Target, a GAF domain-containing protein from Actinomycetota: MLGLRRKRKDDVDAQVVLENLQRLEAVNATHLIGSEPRPEFDDLAEKASDALRAPMAFLSIVTADRTHLVGAAGLDGELEEVRQVACEESYCQHVVAFDDVLVVDNALADSLVADHPATADGVRAYLGVPIRKNGHTIGSFCVVDRKPRRWTDRNLATLEALAAQVTEAIG

Starting binder, a 114-residue nanobody (VHH): QVQLVESGGGLVQAEGSLRLSCLVSGDLFSKHSAGWYRQAPGKQREFVARITGRGITYYADSVRGRFTISKDNSKKTLYLQMGSLQPEDTAVYYCRLGLFTDYWGQGTQVTVSS

Here is the predicted structure of the unmutated complex.
Amino acid sequence: MLGLRRKRKDDVDAQVVLENLQRLEAVNATHLIGSEPRPEFDDLAEKASDALRAPMAFLSIVTADRTHLVGAAGLDGELEEVRQVACEESYCQHVVAFDDVLVVDNALADSLVADHPATADGVRAYLGVPIRKNGHTIGSFCVVDRKPRRWTDRNLATLEALAAQVTEAIG
Amino acid sequence: QVQLVESGGGLVQAEGSLRLSCLVSGDLFSKHSAGWYRQAPGKQREFVARITGRGITYYADSVRGRFTISKDNSKKTLYLQMGSLQPEDTAVYYCRLGLFTDYWGQGTQVTVSS
Repeated sequence: MLGLRRKRKDDVDAQVVLENLQRLEAVNATHLIGSEPRPEFDDLAEKASDALRAPMAFLSIVTADRTHLVGAAGLDGELEEVRQVACEESYCQHVVAFDDVLVVDNALADSLVADHPATADGVRAYLGVPIRKNGHTIGSFCVVDRKPRRWTDRNLATLEALAAQVTEAIG
Repeated sequence: QVQLVESGGGLVQAEGSLRLSCLVSGDLFSKHSAGWYRQAPGKQREFVARITGRGITYYADSVRGRFTISKDNSKKTLYLQMGSLQPEDTAVYYCRLGLFTDYWGQGTQVTVSS
């Protein structure tokens, strides 16, 4: 362990970032919240699910209190119908707050998320990259598994390439 | 080991009410979200309602305004208060602990007659 620990991620007040008015203006500028679903985002989520061999994938757009599943693969039941969760229920809030990749190989062993509600609800692995609009992080493009994973640099590069396509599609 | 036991189902007339209970064994009930699903004959299991560990609720559109989900952490019990019941609410109702888990109850039958 280095003598000085970097404190950027651990010191970020996520609620301050989520409530930032300029960020929320960027979210609103996407016109994705409350509009008709666009199948290309589901298609991109499915590509990520297939390419990373993960049972679930999402394009999450994060407001101050809600995470909207604007694109999704592997959903059933509630999430297919409702397509949103409270921000506290999703690791995607951390991607937004940190403006950085979040890599979780084993949620039960990860000090950031071991006690997180999503972990209690069965998430065990997560790889998510920031989605940006107008210089602000508006969400996360991510894959999720109910089993632990070893996310590789190749997995991340693949997800980042698909996230670039997501960003182009958002506009 | 987590066990979930539903009760409170039965036969009821249309426009009637029932309250379902789900008793959860184990120490993790308060941290999990918990929910109700239902399955009518020949159909896929569908979402009804979920409540998070902090009390945020979600409802399927078909039951919003008629059903109320709640939980009592001290009794380790999940409830579904069902009002204004209609024949299309007839199904086996299952409780579930967690959003992405395989902790399911064995189900309780609700039958709504016209």

The site is rich in acidic residues, including target Glu78, Glu88, Glu89 and Asp121, with nonpolar surface supplied by target Met56, Leu79, Val85 and Ala120. The starting binder sets CDR1 and CDR3 around target Asp121, and CDR2 against target Glu88 and Glu89. Numbering is sequential along each chain and follows no antibody scheme.

All structures and outcomes here are computed, so each verdict reflects a predicted interface and not an experiment. Each round modifies the best design so far, called the template, and is compared with it.

## Round 1: p.His32Leu and p.Thr52Ser

Together, these replacements in CDR1 and CDR2 are predicted to strengthen binding greatly. Binder His32 hydrogen-bonds to the backbone of target Ala120, whereas leucine rests against both Ala120 and Asp121. Binder Thr52 lies against target Glu89, while the smaller serine hydrogen-bonds to target Glu88.

Nearby, binder Ser33 switches its hydrogen bonding from target Asp121 to Glu89, and binder Lys31 reaches the backbone of target Asp115. The loops may be settling into a better fit, though neither replacement can be credited alone. Both enter the template.

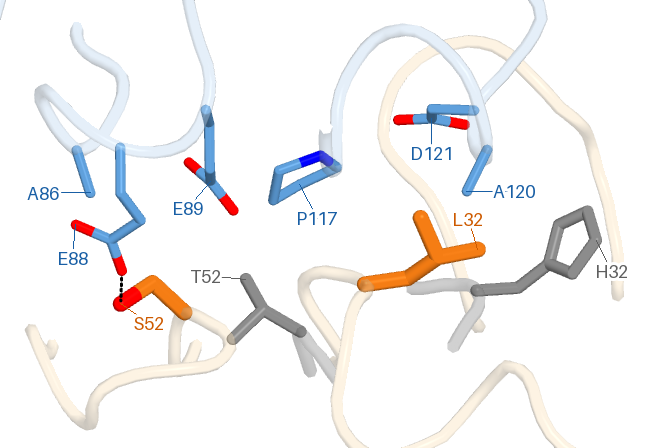
The replacements p.His32Leu and p.Thr52Ser, with old side chains in gray, new ones in orange, and target residues, including Glu88, Glu89, Ala120 and Asp121, in blue. Dashes in these pictures mark polar contacts in a single prediction; a bond that most other predictions lack is treated as absent in the text.

## Round 2: p.Phe100Leu

This CDR3 replacement is predicted to strengthen binding. Leucine keeps the phenylalanine's contacts with target Met56 and Asp121, gives up target Leu79, and adds a hydrogen bond from its backbone to target Arg146. A smaller hydrophobic side chain may let the main chain sit more favorably while still covering the methionine. Binder Leu100 is carried forward.

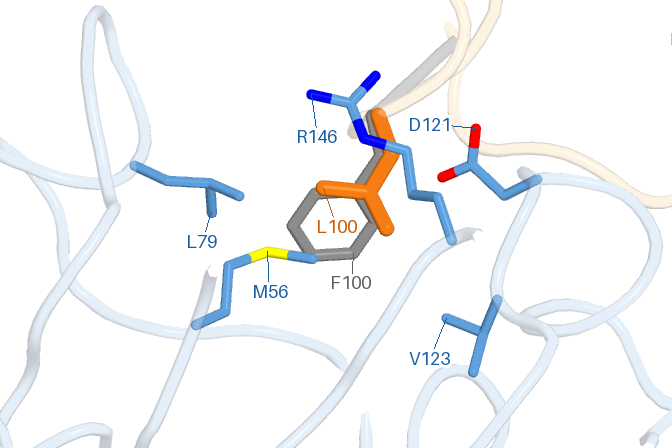
The replacement p.Phe100Leu among target Met56, Leu79, Asp121 and Arg146.

## Round 3: p.Leu99Asp

Aspartate at this CDR3 position is predicted to weaken binding sharply. Binder Leu99 lies against target Val85. The aspartate touches target Leu79 instead and brings a negative charge close to target Glu89 and Asp121. Its backbone bond to Asp121 survives, so repulsion and lost hydrophobic contact are the likely costs. The template keeps Leu99.

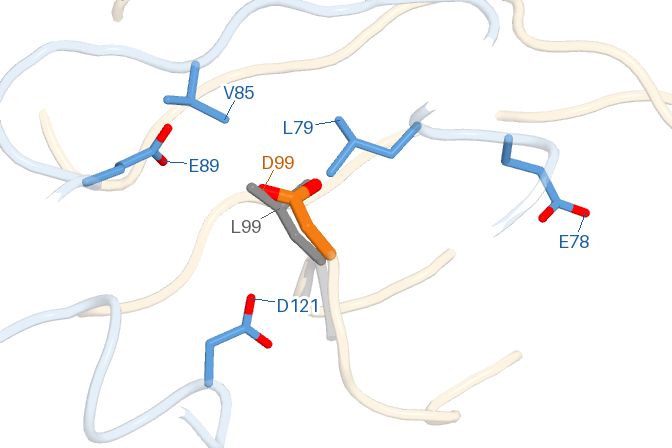
The replacement p.Leu99Asp near target Leu79, Val85, Glu89 and Asp121.

## Round 4: p.Gly98Pro

Much weaker binding is predicted with proline here in CDR3. Binder Gly98 only grazes target Asp121, and the variant cannot be placed reliably on the target, so no contacts explain the result. The loop may need the small size or backbone freedom of glycine, which stays.

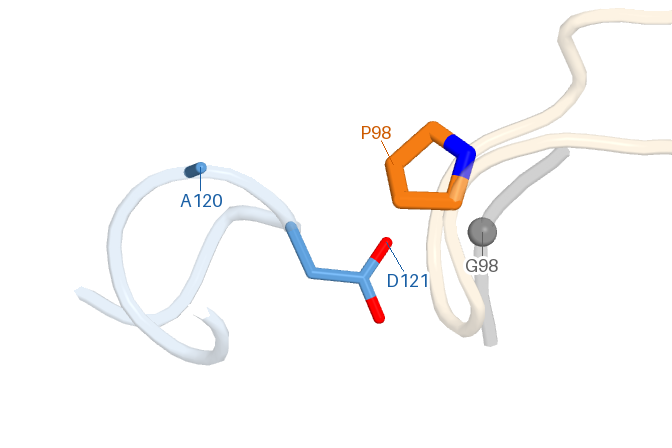
The replacement p.Gly98Pro with target Ala120 and Asp121.

## Round 5: p.Leu100His

Histidine in this CDR3 position is predicted to weaken binding greatly. It still meets target Asp121, but loses the leucine's packing with target Met56 and the backbone bond to target Arg146. A polar ring is probably a poor partner for this nonpolar patch. The template retains Leu100.

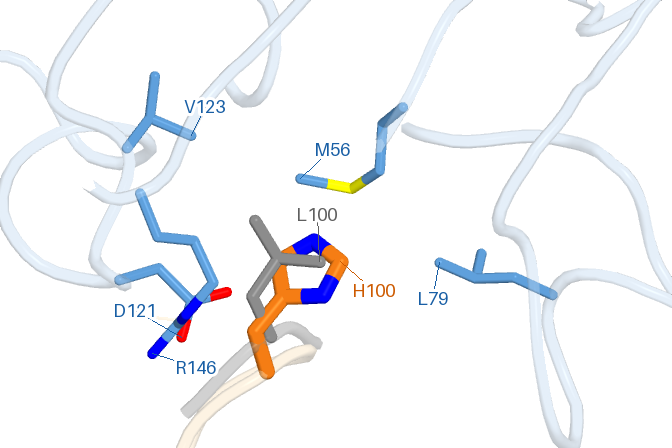
The replacement p.Leu100His beside target Met56, Asp121 and Arg146.

## Round 6: p.Leu28Val and p.Ser52Asp

The pair is predicted to weaken binding by a wide margin. In CDR1, valine makes fuller contact with target Ala120 than binder Leu28 does. In CDR2, aspartate trades the serine's hydrogen bond to target Glu88 for a salt bridge with target Arg66, but also sits close to target Glu89.

Binder Ser33 and Arg54 lose their hydrogen bonds to target Glu89 and Glu88, respectively. Repulsion plausibly outweighs the new salt bridge, although the two replacements are not tested separately. Neither is kept.

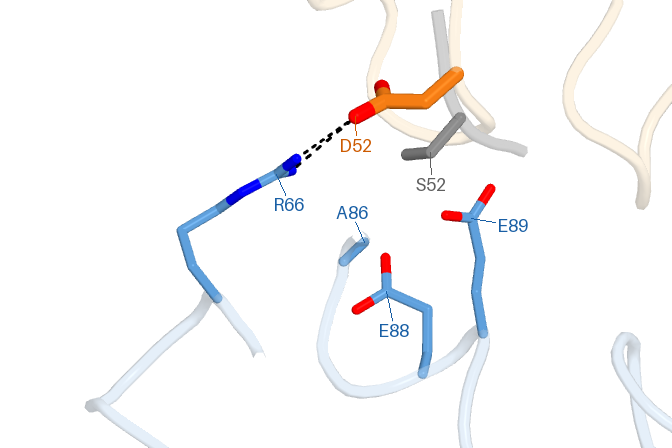
The replacement p.Ser52Asp among target Arg66, Glu88 and Glu89.

## Round 7: p.Arg54Phe

Binding is predicted to weaken with this CDR2 replacement. Both residues lie against target Glu88, but the backbone hydrogen bond to that glutamate disappears with phenylalanine. The bulky ring may shift the loop out of bonding position. Arg54 remains in the template.

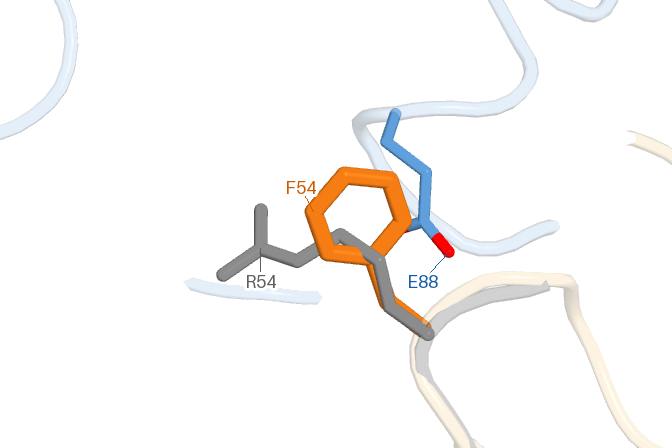
The replacement p.Arg54Phe next to target Glu88.

## Round 8: p.Tyr58Phe

Removing this CDR2 hydroxyl is predicted to strengthen binding. Binder Tyr58 packs against target Gln84 and Val85 and hydrogen-bonds to the backbone of target Val85 and Ala86. Phenylalanine forgoes those bonds and lies along all three strand residues. A buried hydroxyl must repay the cost of leaving water, and here a plain ring may be the better bargain. Phe58 joins the template.

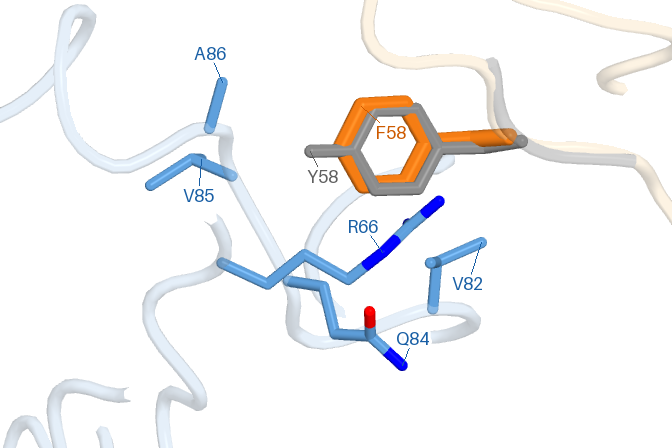
The replacement p.Tyr58Phe along target Gln84, Val85 and Ala86.

## Round 9: p.Gly98Asn

This CDR3 replacement is predicted to weaken binding severely. Asparagine makes more contact with target Asp121 than glycine does, but binder Lys31 and Leu32 both lose their packing with target Ala120, and Leu32 also leaves target Asp121. A side chain here seems to crowd CDR1 away from the target. The template keeps its glycine.

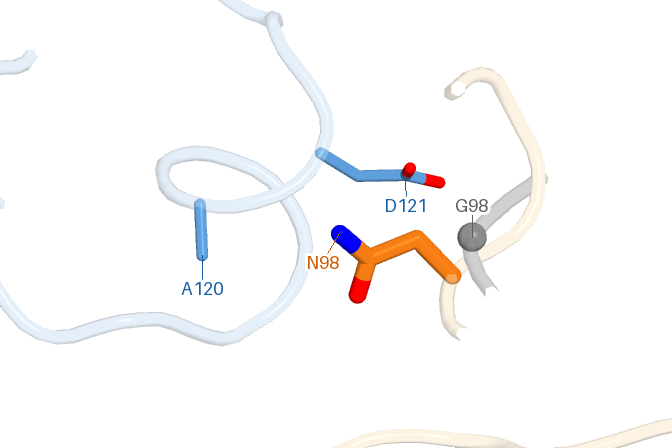
The replacement p.Gly98Asn beside target Ala120 and Asp121.

## Round 10: p.Thr101Val

Predicted binding is essentially unchanged by this CDR3 replacement. Valine has the shape of threonine without the hydroxyl, so one hydrogen bond to the backbone of target Asp121 is lost. Packing and the bond from the binder's own backbone persist, suggesting that the hydroxyl adds little. Thr101 stays in the template.

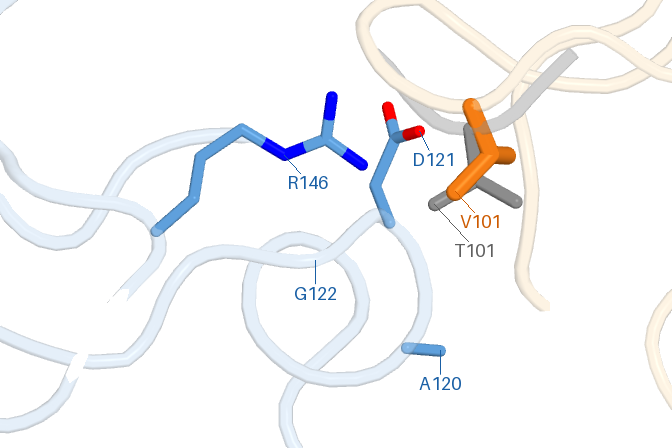
The replacement p.Thr101Val near target Asp121, Gly122 and Arg146.

## Round 11: p.Arg54Lys and p.Ile56Val

These conservative CDR2 replacements leave predicted binding about the same. Lysine reproduces the arginine's packing and backbone bond with target Glu88. Valine still touches target Arg66 and Ala86 but, being shorter than isoleucine, misses target Asp65. The template is not updated.

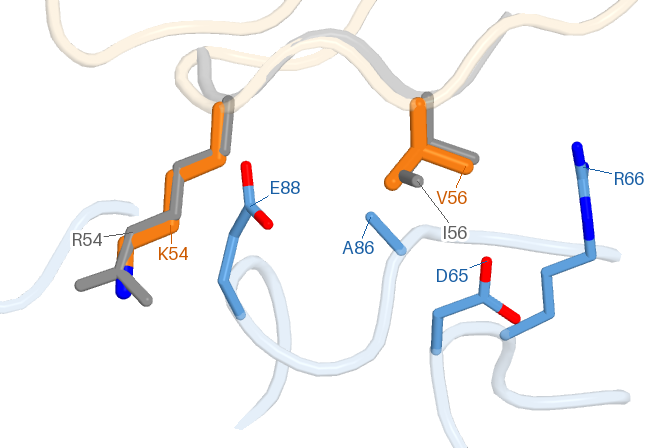
The replacements p.Arg54Lys and p.Ile56Val with target Asp65, Arg66, Ala86 and Glu88.

## Round 12: p.Arg54Gly

Removing this side chain makes no appreciable difference to predicted binding. Glycine loses the packing against target Glu88 but preserves the backbone hydrogen bond. Arginine, lysine and glycine all keep that bond, while phenylalanine does not, so the main chain appears to matter more than the charge. The template retains Arg54.

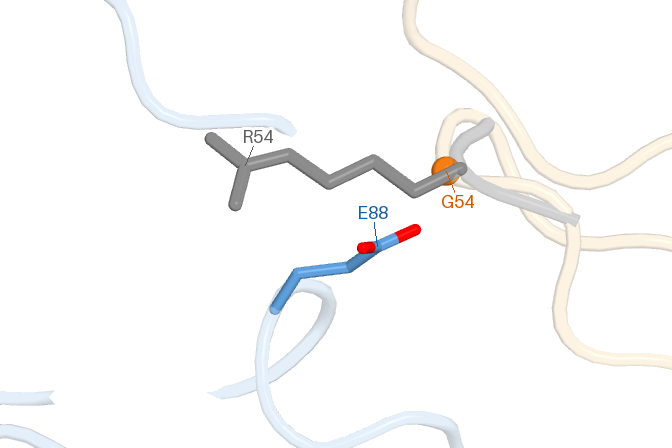
The replacement p.Arg54Gly next to target Glu88.

## Round 13: p.Ile56Val

On its own, this replacement is predicted to be roughly neutral for binding. Contact with target Arg66 and Ala86 again remains, and binder Tyr37 gains a hydrogen bond to target Glu78. The lost contact with target Asp65 seems dispensable, as in round 11. Ile56 stays in the template.

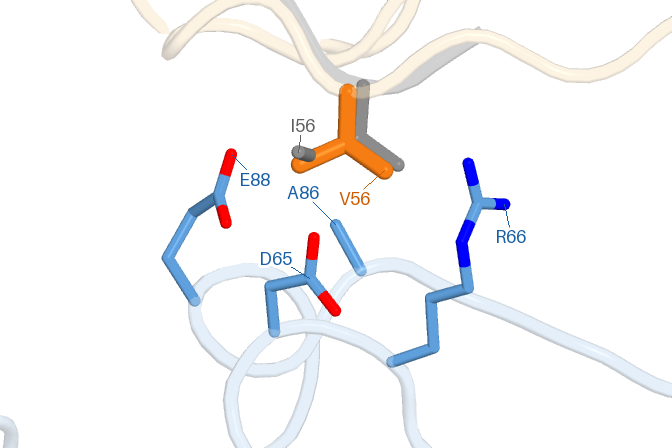
The replacement p.Ile56Val among target Asp65, Arg66 and Ala86.

## Round 14: p.Ile56Arg and p.Leu99Tyr

A large weakening of binding is predicted for this pair. Binder Arg56 forms a salt bridge with target Asp65 but loses the isoleucine's packing with target Arg66. Binder Tyr99 extends beyond target Val85 to touch target Leu79 and hydrogen-bond to target Glu89.

Meanwhile, binder Arg50 loses its salt bridge with target Glu89 and its bond to the backbone of target Gln84, and binder Arg54 loses its backbone bond to target Glu88. The larger side chains may gain contacts at the expense of more valuable ones, though either replacement could be responsible. Both are discarded.

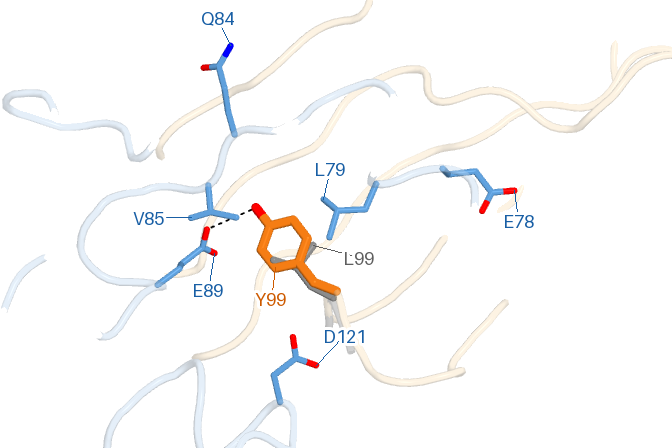
The replacement p.Leu99Tyr among target Leu79, Val85, Glu89 and Asp121.

## Round 15: p.Leu32Lys and p.Leu100Asp

Introducing these charges into CDR1 and CDR3 is predicted to weaken binding greatly. In the template, both leucines touch target Asp121, with binder Leu32 also covering target Ala120 and binder Leu100 covering target Met56. The variant has no dependable modelled placement, so its contacts are unknown. Lost hydrophobic packing and repulsion between binder Asp100 and target Asp121 are possible causes. Neither replacement is adopted.

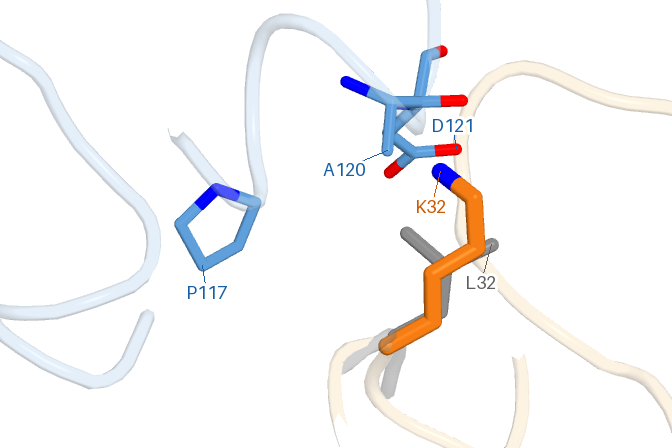
The replacement p.Leu32Lys, laid onto the template's pose, with target Pro117, Ala120 and Asp121.

## The resulting design

The best design overall: QVQLVESGGGLVQAEGSLRLSCLVSGDLFSKLSAGWYRQAPGKQREFVARISGRGITFYADSVRGRFTISKDNSKKTLYLQMGSLQPEDTAVYYCRLGLLTDYWGQGTQVTVSS

It carries p.His32Leu, p.Thr52Ser, p.Tyr58Phe and p.Phe100Leu. Its interface is modelled with confidence, and it is predicted to bind much more strongly than the starting nanobody.

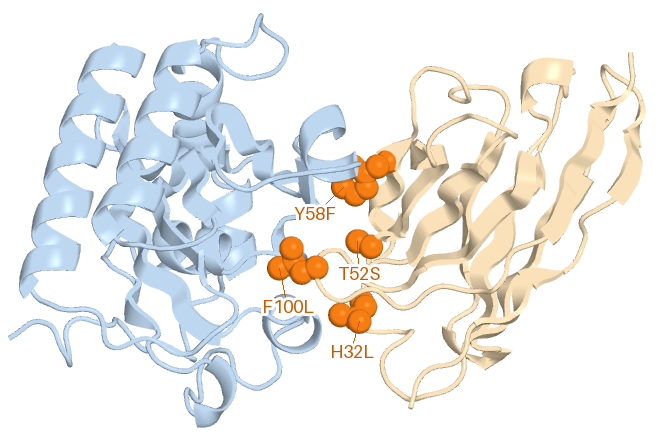
The whole final complex, with the target in pale blue, the binder in pale orange, and side chains that differ from the start as orange spheres.

Although the site is acidic, the predictions favor hydrophobic side chains at several central binder positions: Leu32 against target Ala120, Phe58 along target Gln84 to Ala86, Leu99 on target Val85, and Leu100 on target Met56. The target's glutamates are met by small hydrogen-bond donors at binder Ser33 and Ser52, and by binder Arg50, which bridges target Glu78 and Glu89. The binder's backbone also contributes, bonding to target Glu88 from positions 53 and 54 and to target Asp121 from positions 99 to 101.

The predictions favor glycine at binder position 98, and tolerate lysine or glycine at 54 and valine at 56 or 101. They disfavor aspartate at 99, histidine at 100 and phenylalanine at 54. Paired replacements add less certain warnings against aspartate at 52, charges at 32 and 100, and extra bulk at 56 and 99. Overall, they favor compact nonpolar packing that preserves the backbone hydrogen bonds and brings no new negative charge near the target's carboxylates.